Shaping a minibinder for a Streptomyces peptidoglycan-binding protein

How does a small helical protein grip a surface where aromatic rings lie among positive charges and polar loops? Greasy side chains can cover the rings, but any polar group buried along the way needs a partner to replace the water it loses. That is the problem posed by this site on a peptidoglycan-binding domain-containing protein from Streptomyces. The structures here are computed, so every effect on binding is a prediction rather than a measurement.

The target sequence: MKTIRLPRVKAAVVTAGLAATLLGGTVVNAPTASAATPTCSKFKKVANGTNSYAWVPASSAGSTACQLTTGNSSTAVSTLQFTLNKCYGPERGNSGWNLGIDITVDGEFGSQTKSALKKVQQALKDSGYYDGAVDGIYGPKTSRAMHHRQYYQSNNRFDSCFRVLA

The starting binder, 63 residues long: QSREEIREEVKEYLEKHGPKELAKYAVKLFKDDDFKEELLIMVKVKADPEELIDYIEDVLSNQ

Modelled complex:
């Protein structure tokens, strides 16, 4: 039996955010954000011109200025691991650098991921693209310096590696 | 098929069959090694449903 239908609308959950802001005569402040860098917890699509995009680790709020380190487990970690293999390993795309990286992609930030990231950070530093510590921590400076795996918009096929956040 | 229709179909499939079966279904619709590998990891690490839906919708909409 074939059942083709597009149910019109499921119950939409509308979350009414209540921000009780009183404009008496005092300054009402949102908490000033601490300088702490959020953990990357997912990945997002970042456009590169009109024809390409890259997958990049992002925080739950969608910021690419986020951090990954030993012990993190998420799709942000697997995205980093894919990029390490795709852009810095023997199966690199068109603009990637073969640093011999071929790590397990499991979404778990462990010693393989840390060691691979140190090699990448050092190579980026040697090329003048990175001026941070070679510490195996994926932070905002590393994110901006790294090549990310890039796909054609038209067919979603892997194409090349590009420093999309630089 | 419109992007909105694709998204609703993906959401319904996920609700009915779960993330593992959705991933298998999506790979049949777009045969690509990167897409398959990413989906399998998303299932393994229990990616949020919205993240899985967004990814599949985006990829299938550009066919």

The binder meets the site with its third and fourth helices. Each mutant is made from the parent, meaning the best design so far, and compared with it. Mutations are always in the binder, and target residues are identified as such.

Does predicted binding survive D32->S intact? No, it weakens sharply, and the parent stays. D32, in a loop, only grazes target R157, and serine finds no lasting partner. The binder shifts and its E38 comes off target F43, but so faint an original contact hardly explains the size of the loss.

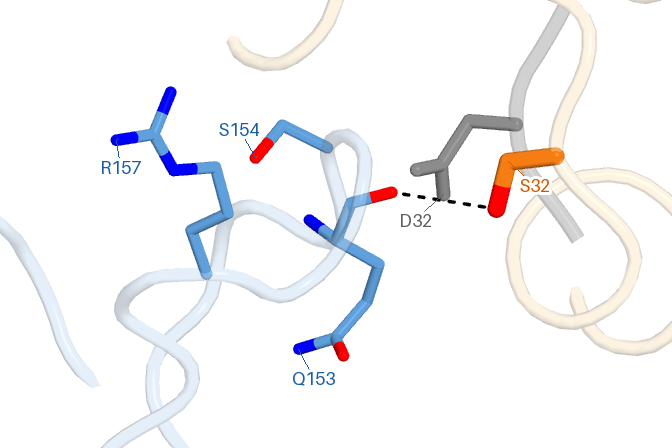
D32->S near target Q153, S154 and R157, with the old side chain gray, the new one orange and target residues blue. Each close-up shows one of several predicted models, with close polar atoms joined by dashes; the discussion ignores those that don't recur across predictions.

Is E12->K likely to be harmful to binding? No, likely neutral, and it is not kept. E12, in the first helix, brushes target P7, while lysine makes no steady contact. Reversing a charge presumably matters little this far out on the margin.

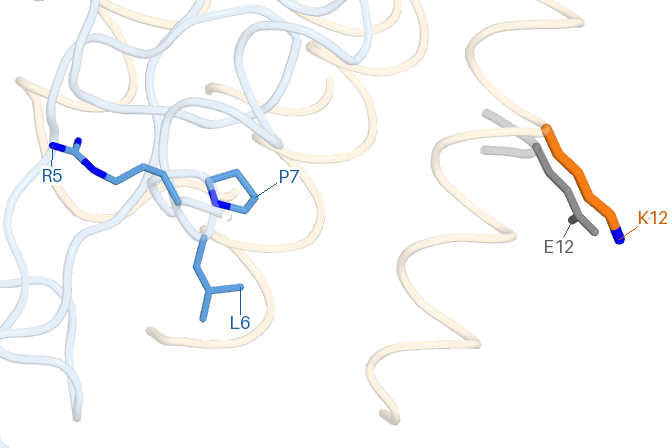
E12->K beside target R5, L6 and P7.

How would you characterise the impact of E12->L + K44->M + Y55->F on the bound state? It is predicted to be greatly destabilised, and the set is dropped. In the parent, E12 and K44 only skim target P7 and D106, while Y55 rests against target F43 and W55. The mutant has no reliable placement, so its contacts cannot single out a cause.

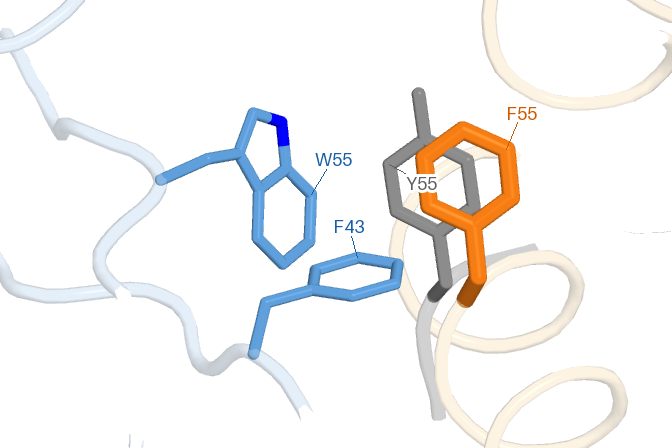
Y55->F with target F43 and W55.

Might you tell me whether F30->I + K31->E + D32->S + E51->D makes a weaker binder in the model? Not weaker; it is predicted to be stronger, and becomes the parent. Position 30 stays out of contact, while 31 and 32 leave target R157 and S32 brushes target N156. The shorter D51 gives up a hydrogen bond to target T75, but the binder resettles with F35 against target W55. That aromatic contact may help, though no single mutation can take the credit. D32->S, costly alone, is tolerated in this company.

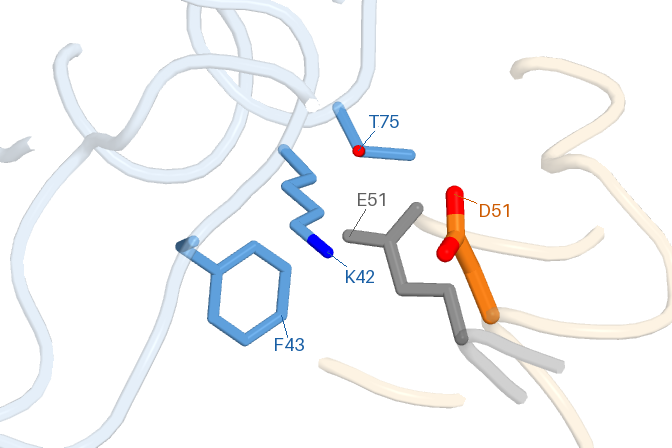
E51->D near target K42, F43 and T75.

Does modelled binding survive Y55->Q intact? No, it falls steeply, and tyrosine stays. Glutamine still reaches target F43 and W55, and binder D51 even gains a salt bridge to target K42. A flexible polar amide is probably a poor substitute for a broad ring against these aromatic residues.

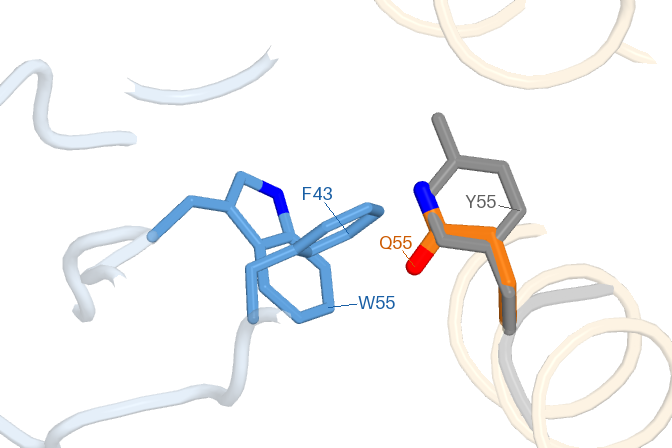
Y55->Q with target F43 and W55, the old binder laid onto the new pose.

Is M42->H + V45->H + Y55->I likely to harm binding? Yes, likely very harmful, so the parent stands. M42 covers target F43 and T75, V45 also meets T75, and Y55 lies on the target's aromatic pair. No dependable complex emerges. Putting polar rings at two greasy positions and removing the ring at 55 could each contribute.

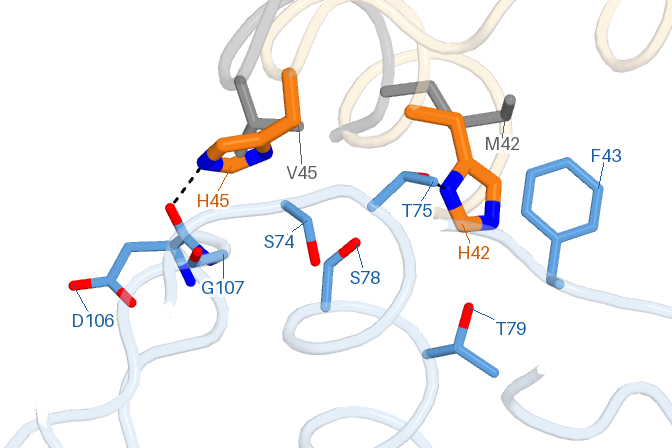
V45->H and M42->H among target F43, S74, T75, S78 and G107.

What is the impact of I41->F on the bound state? It is strongly destabilised in the prediction, and isoleucine is retained. I41, in the third helix, nestles against V105 in a target loop. With phenylalanine the binder finds no convincing position, which suggests that the space suits a branched aliphatic group but not a large rigid ring.

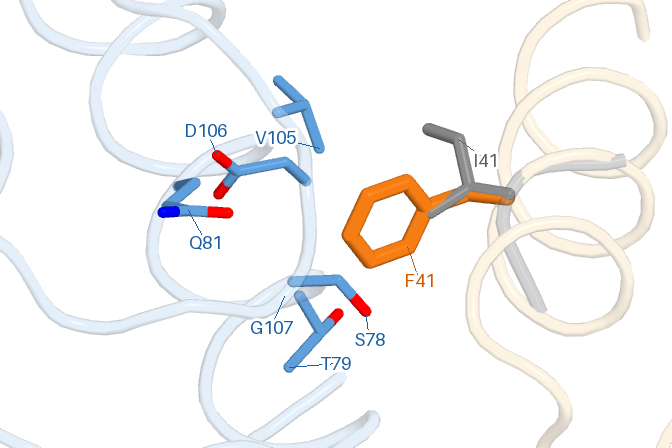
I41->F near target S78, Q81 and V105, the mutant laid onto the earlier design's pose.

I was wondering, does D34->N + F35->Y + K44->S + D58->E make a weaker binder in the model? Yes, it is predicted to be far weaker, and is set aside. In the parent, D34 pairs with target K86 and hydrogen-bonds to target Y151, while F35 sits among target Y53, W55, Y151 and N156. K44 grazes target V105, and D58 pairs with target K45. The mutant cannot be placed with confidence; the lost charge at 34 is one suspect among several.

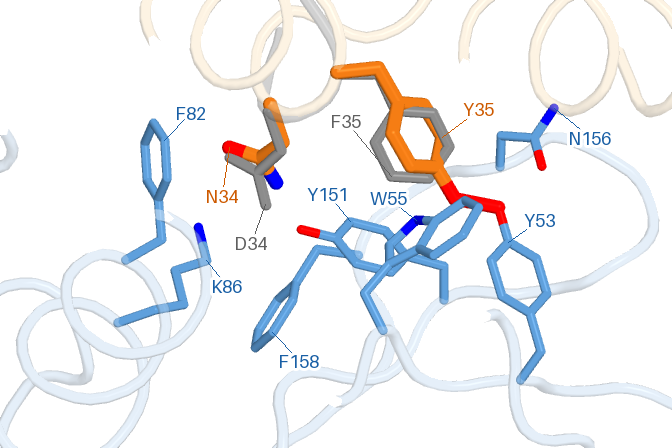
F35->Y and D34->N among target Y53, W55, K86, Y151 and N156.

Does predicted binding come through Y55->S intact? No, it weakens severely, and the parent is unchanged. Tyrosine's contacts with target F43 and W55 give way to no trustworthy arrangement at all. Serine keeps a hydroxyl but has no ring, so, as with glutamine, the missing aromatic surface is the likely cause.

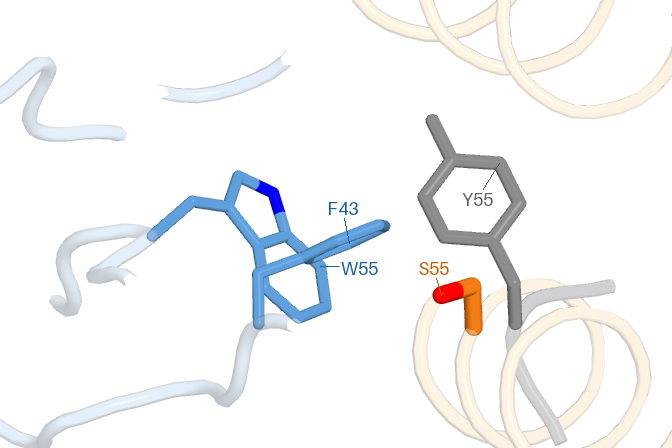
Y55->S beside target F43 and W55.

Is E38->M + D51->E + Y55->F likely to be harmful to binding? No, likely beneficial, and this mutant becomes the parent. E38 gives up a salt bridge to target R149 and a hydrogen bond to target T79, but methionine keeps the contacts with target F43 and F82 and adds W55 as the binder shifts. Restored E51 again hydrogen-bonds to target T75, and F55 meets the same rings as tyrosine did. A flexible nonpolar chain plausibly suits this aromatic patch, although the gain belongs to the mutations together.

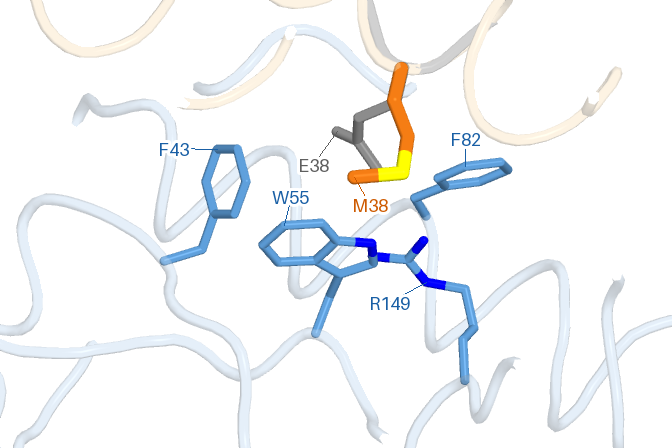
E38->M with target F43, W55, F82 and R149, the old binder laid onto the new pose.

How would you describe the impact of I6->Y + E9->V + V45->Q + L60->I on the bound state? It is predicted to be destabilised, and none is kept. Y6 and V9 newly touch the target's N-terminal stretch, and position 60 remains uninvolved. Q45 keeps valine's contact with target T75 and adds hydrogen bonds to target S78 and the S74 backbone. The added contacts do not explain the decline, though partly burying an amide may cost more than its bonds repay.

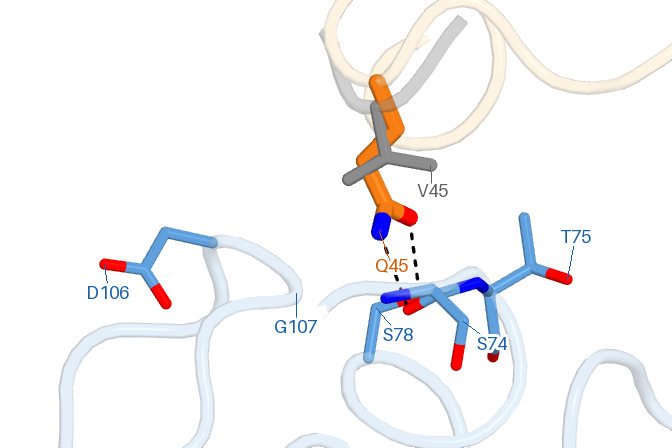
V45->Q among target S74, T75, S78 and G107.

Could you tell me if Y25->W + D34->N + N62->I weakens modelled binding? Yes, it is predicted to be much weaker, and the parent remains. Position 25 stays clear of the target. I62 settles against target Y151, Q153 and N156, but binder V59 loses its backbone hydrogen bond to N156. Neutral N34 forfeits the bonds to target K86 and Y151, which again hints that the carboxylate matters.

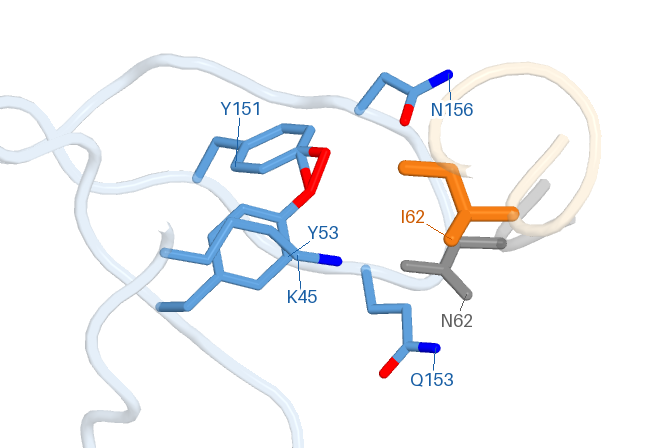
N62->I near target Y151, Q153 and N156.

Does computed binding survive Q1->F + E5->K + D34->Y + N62->E intact? No, it weakens greatly, and the mutant is discarded. F1 and K5 make no steady contact, and E62 gains a salt bridge to target K45. Y34 leans on target F82 and R149 without bonding to K86 or Y151. The binder moves, pulling M38 off target W55 and breaking V59's hydrogen bond. The new contacts apparently cannot make up for those lost.

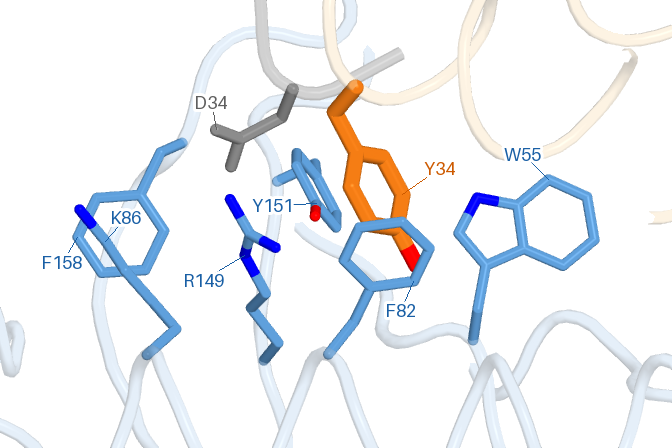
D34->Y among target F82, K86, R149 and Y151.

Is A47->M likely to hurt binding? No, likely neutral, and alanine stays. Either side chain at this loop position only brushes target T75. A shift brings binder V45 against target S74, but the longer methionine seems to find nothing to fill.

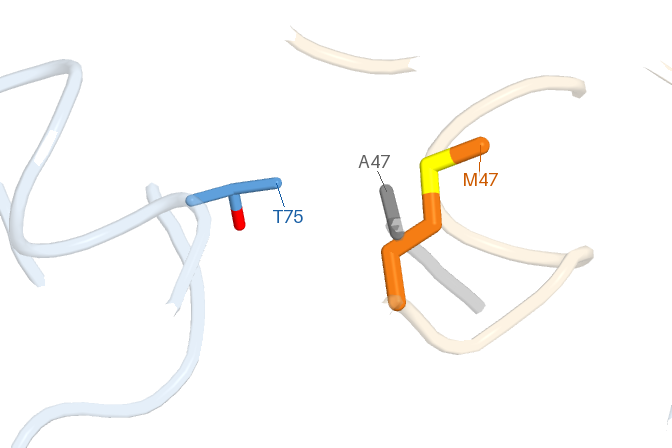
A47->M beside target T75, the old binder laid onto the new pose.

What impact does Q1->L + E5->Q + E51->D + Q63->N have on the bound state? The model has it destabilised, so the parent holds. The mutations near the chain ends involve faint contacts at most. D51 falls short of target T75, and V59 loses its bond to target N156. Glutamate's extra reach may be useful, but aspartate also appeared in an earlier improvement, so the evidence is mixed.

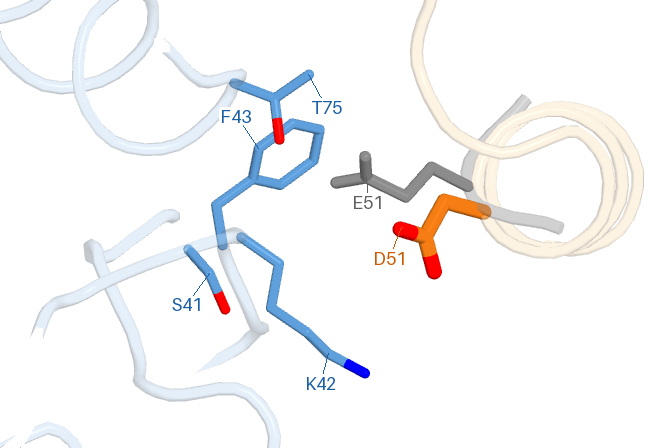
E51->D with target S41, K42, F43 and T75.

I wonder whether E5->R + E8->L + D34->P makes a weaker binder in the model? Yes, a far weaker one by prediction, and it is not adopted. Positions 5 and 8 stay off the target. Proline touches target F82 and R149 but cannot reproduce aspartate's bonds to K86 and Y151. M38 slides from target W55 toward T75, S78 and T79, as though the helix has lost an anchor.

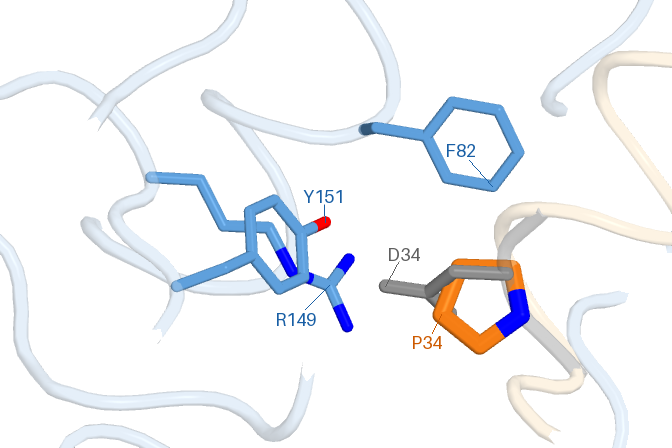
D34->P near target F82, R149 and Y151, the old binder laid onto the new pose.

Does predicted binding survive E37->D + M38->P + E51->Q intact? No, it drops heavily, and the parent is kept. E37 normally lies against target F82, M38 spans the aromatic patch and E51 bonds to target T75. The mutant yields no credible complex. Proline could both bend the helix and uncover the patch, though its effect is not isolated.

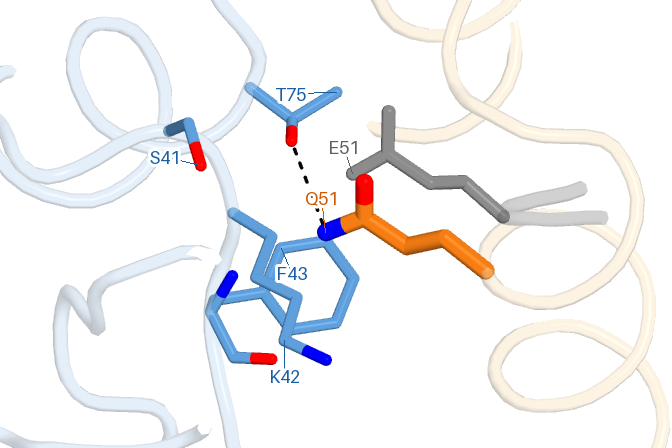
E51->Q with target S41, K42, F43 and T75.

Is F35->H likely to be harmful to binding? No, likely beneficial, and it is carried forward. Histidine preserves phenylalanine's packing against target W55, Y151 and N156, and adds hydrogen bonds to target Y53, W55 and the N156 backbone. Binder S32 and K44 also gain bonds to the backbone of target N156 and V105, respectively, while D58 packs less against target K45. A ring with polar nitrogens seems well matched to this aromatic pocket lined with hydrogen-bonding groups.

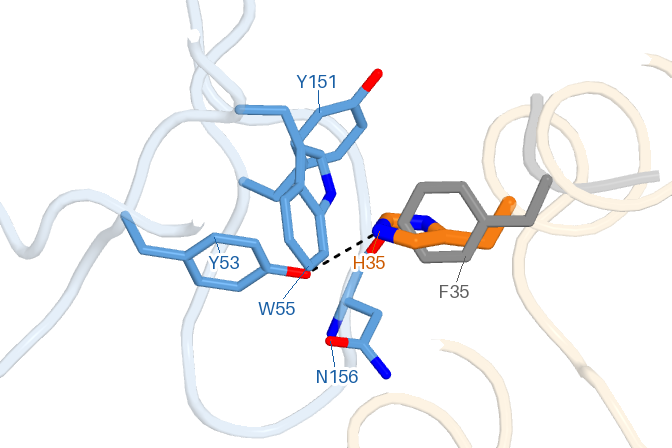
F35->H among target Y53, W55, Y151 and N156.

That mutant is the best design overall, with a confidently modelled interface and predicted binding far better than at the start. It carries F30->I + K31->E + D32->S + F35->H + E38->M + Y55->F.

Its sequence: QSREEIREEVKEYLEKHGPKELAKYAVKLIESDDHKEMLLIMVKVKADPEELIDFIEDVLSNQ

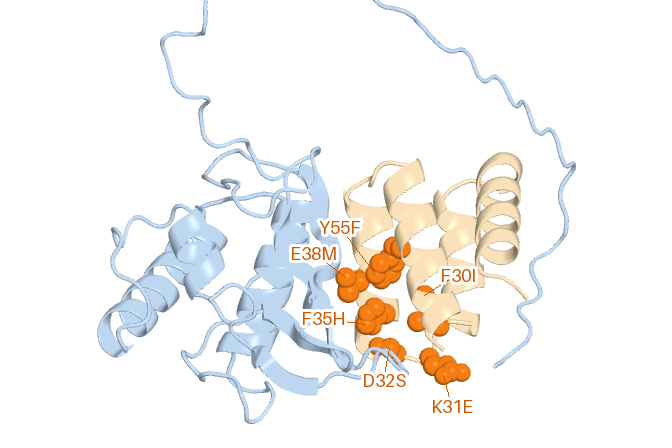
The final complex, with the target pale blue, the binder pale orange and side chains that differ from the start as orange spheres.

So what does this target want from a binder? The predictions favor a nonpolar centre: an aromatic ring at 55 against target F43 and W55, methionine at 38 across those rings and F82, and aliphatic support from I41, M42 and V45. Around it they favor well-placed polar groups: histidine at 35 bonding to target Y53, W55 and N156, and aspartate at 34 for target K86 and Y151. E51 reaching target T75, D58 pairing with target K45, and S32, V59 and N62 bonding to target N156 complete the rim, though their individual worth is less certain.

The predictions argue against glutamine or serine at 55 and a bulky ring at 41. Every mutant that replaces D34 also fares badly, although always alongside other mutations. Extra contacts at the fringe bring no predicted gain in these mutants, so the models favor first covering the target's rings and satisfying the polar groups beside them.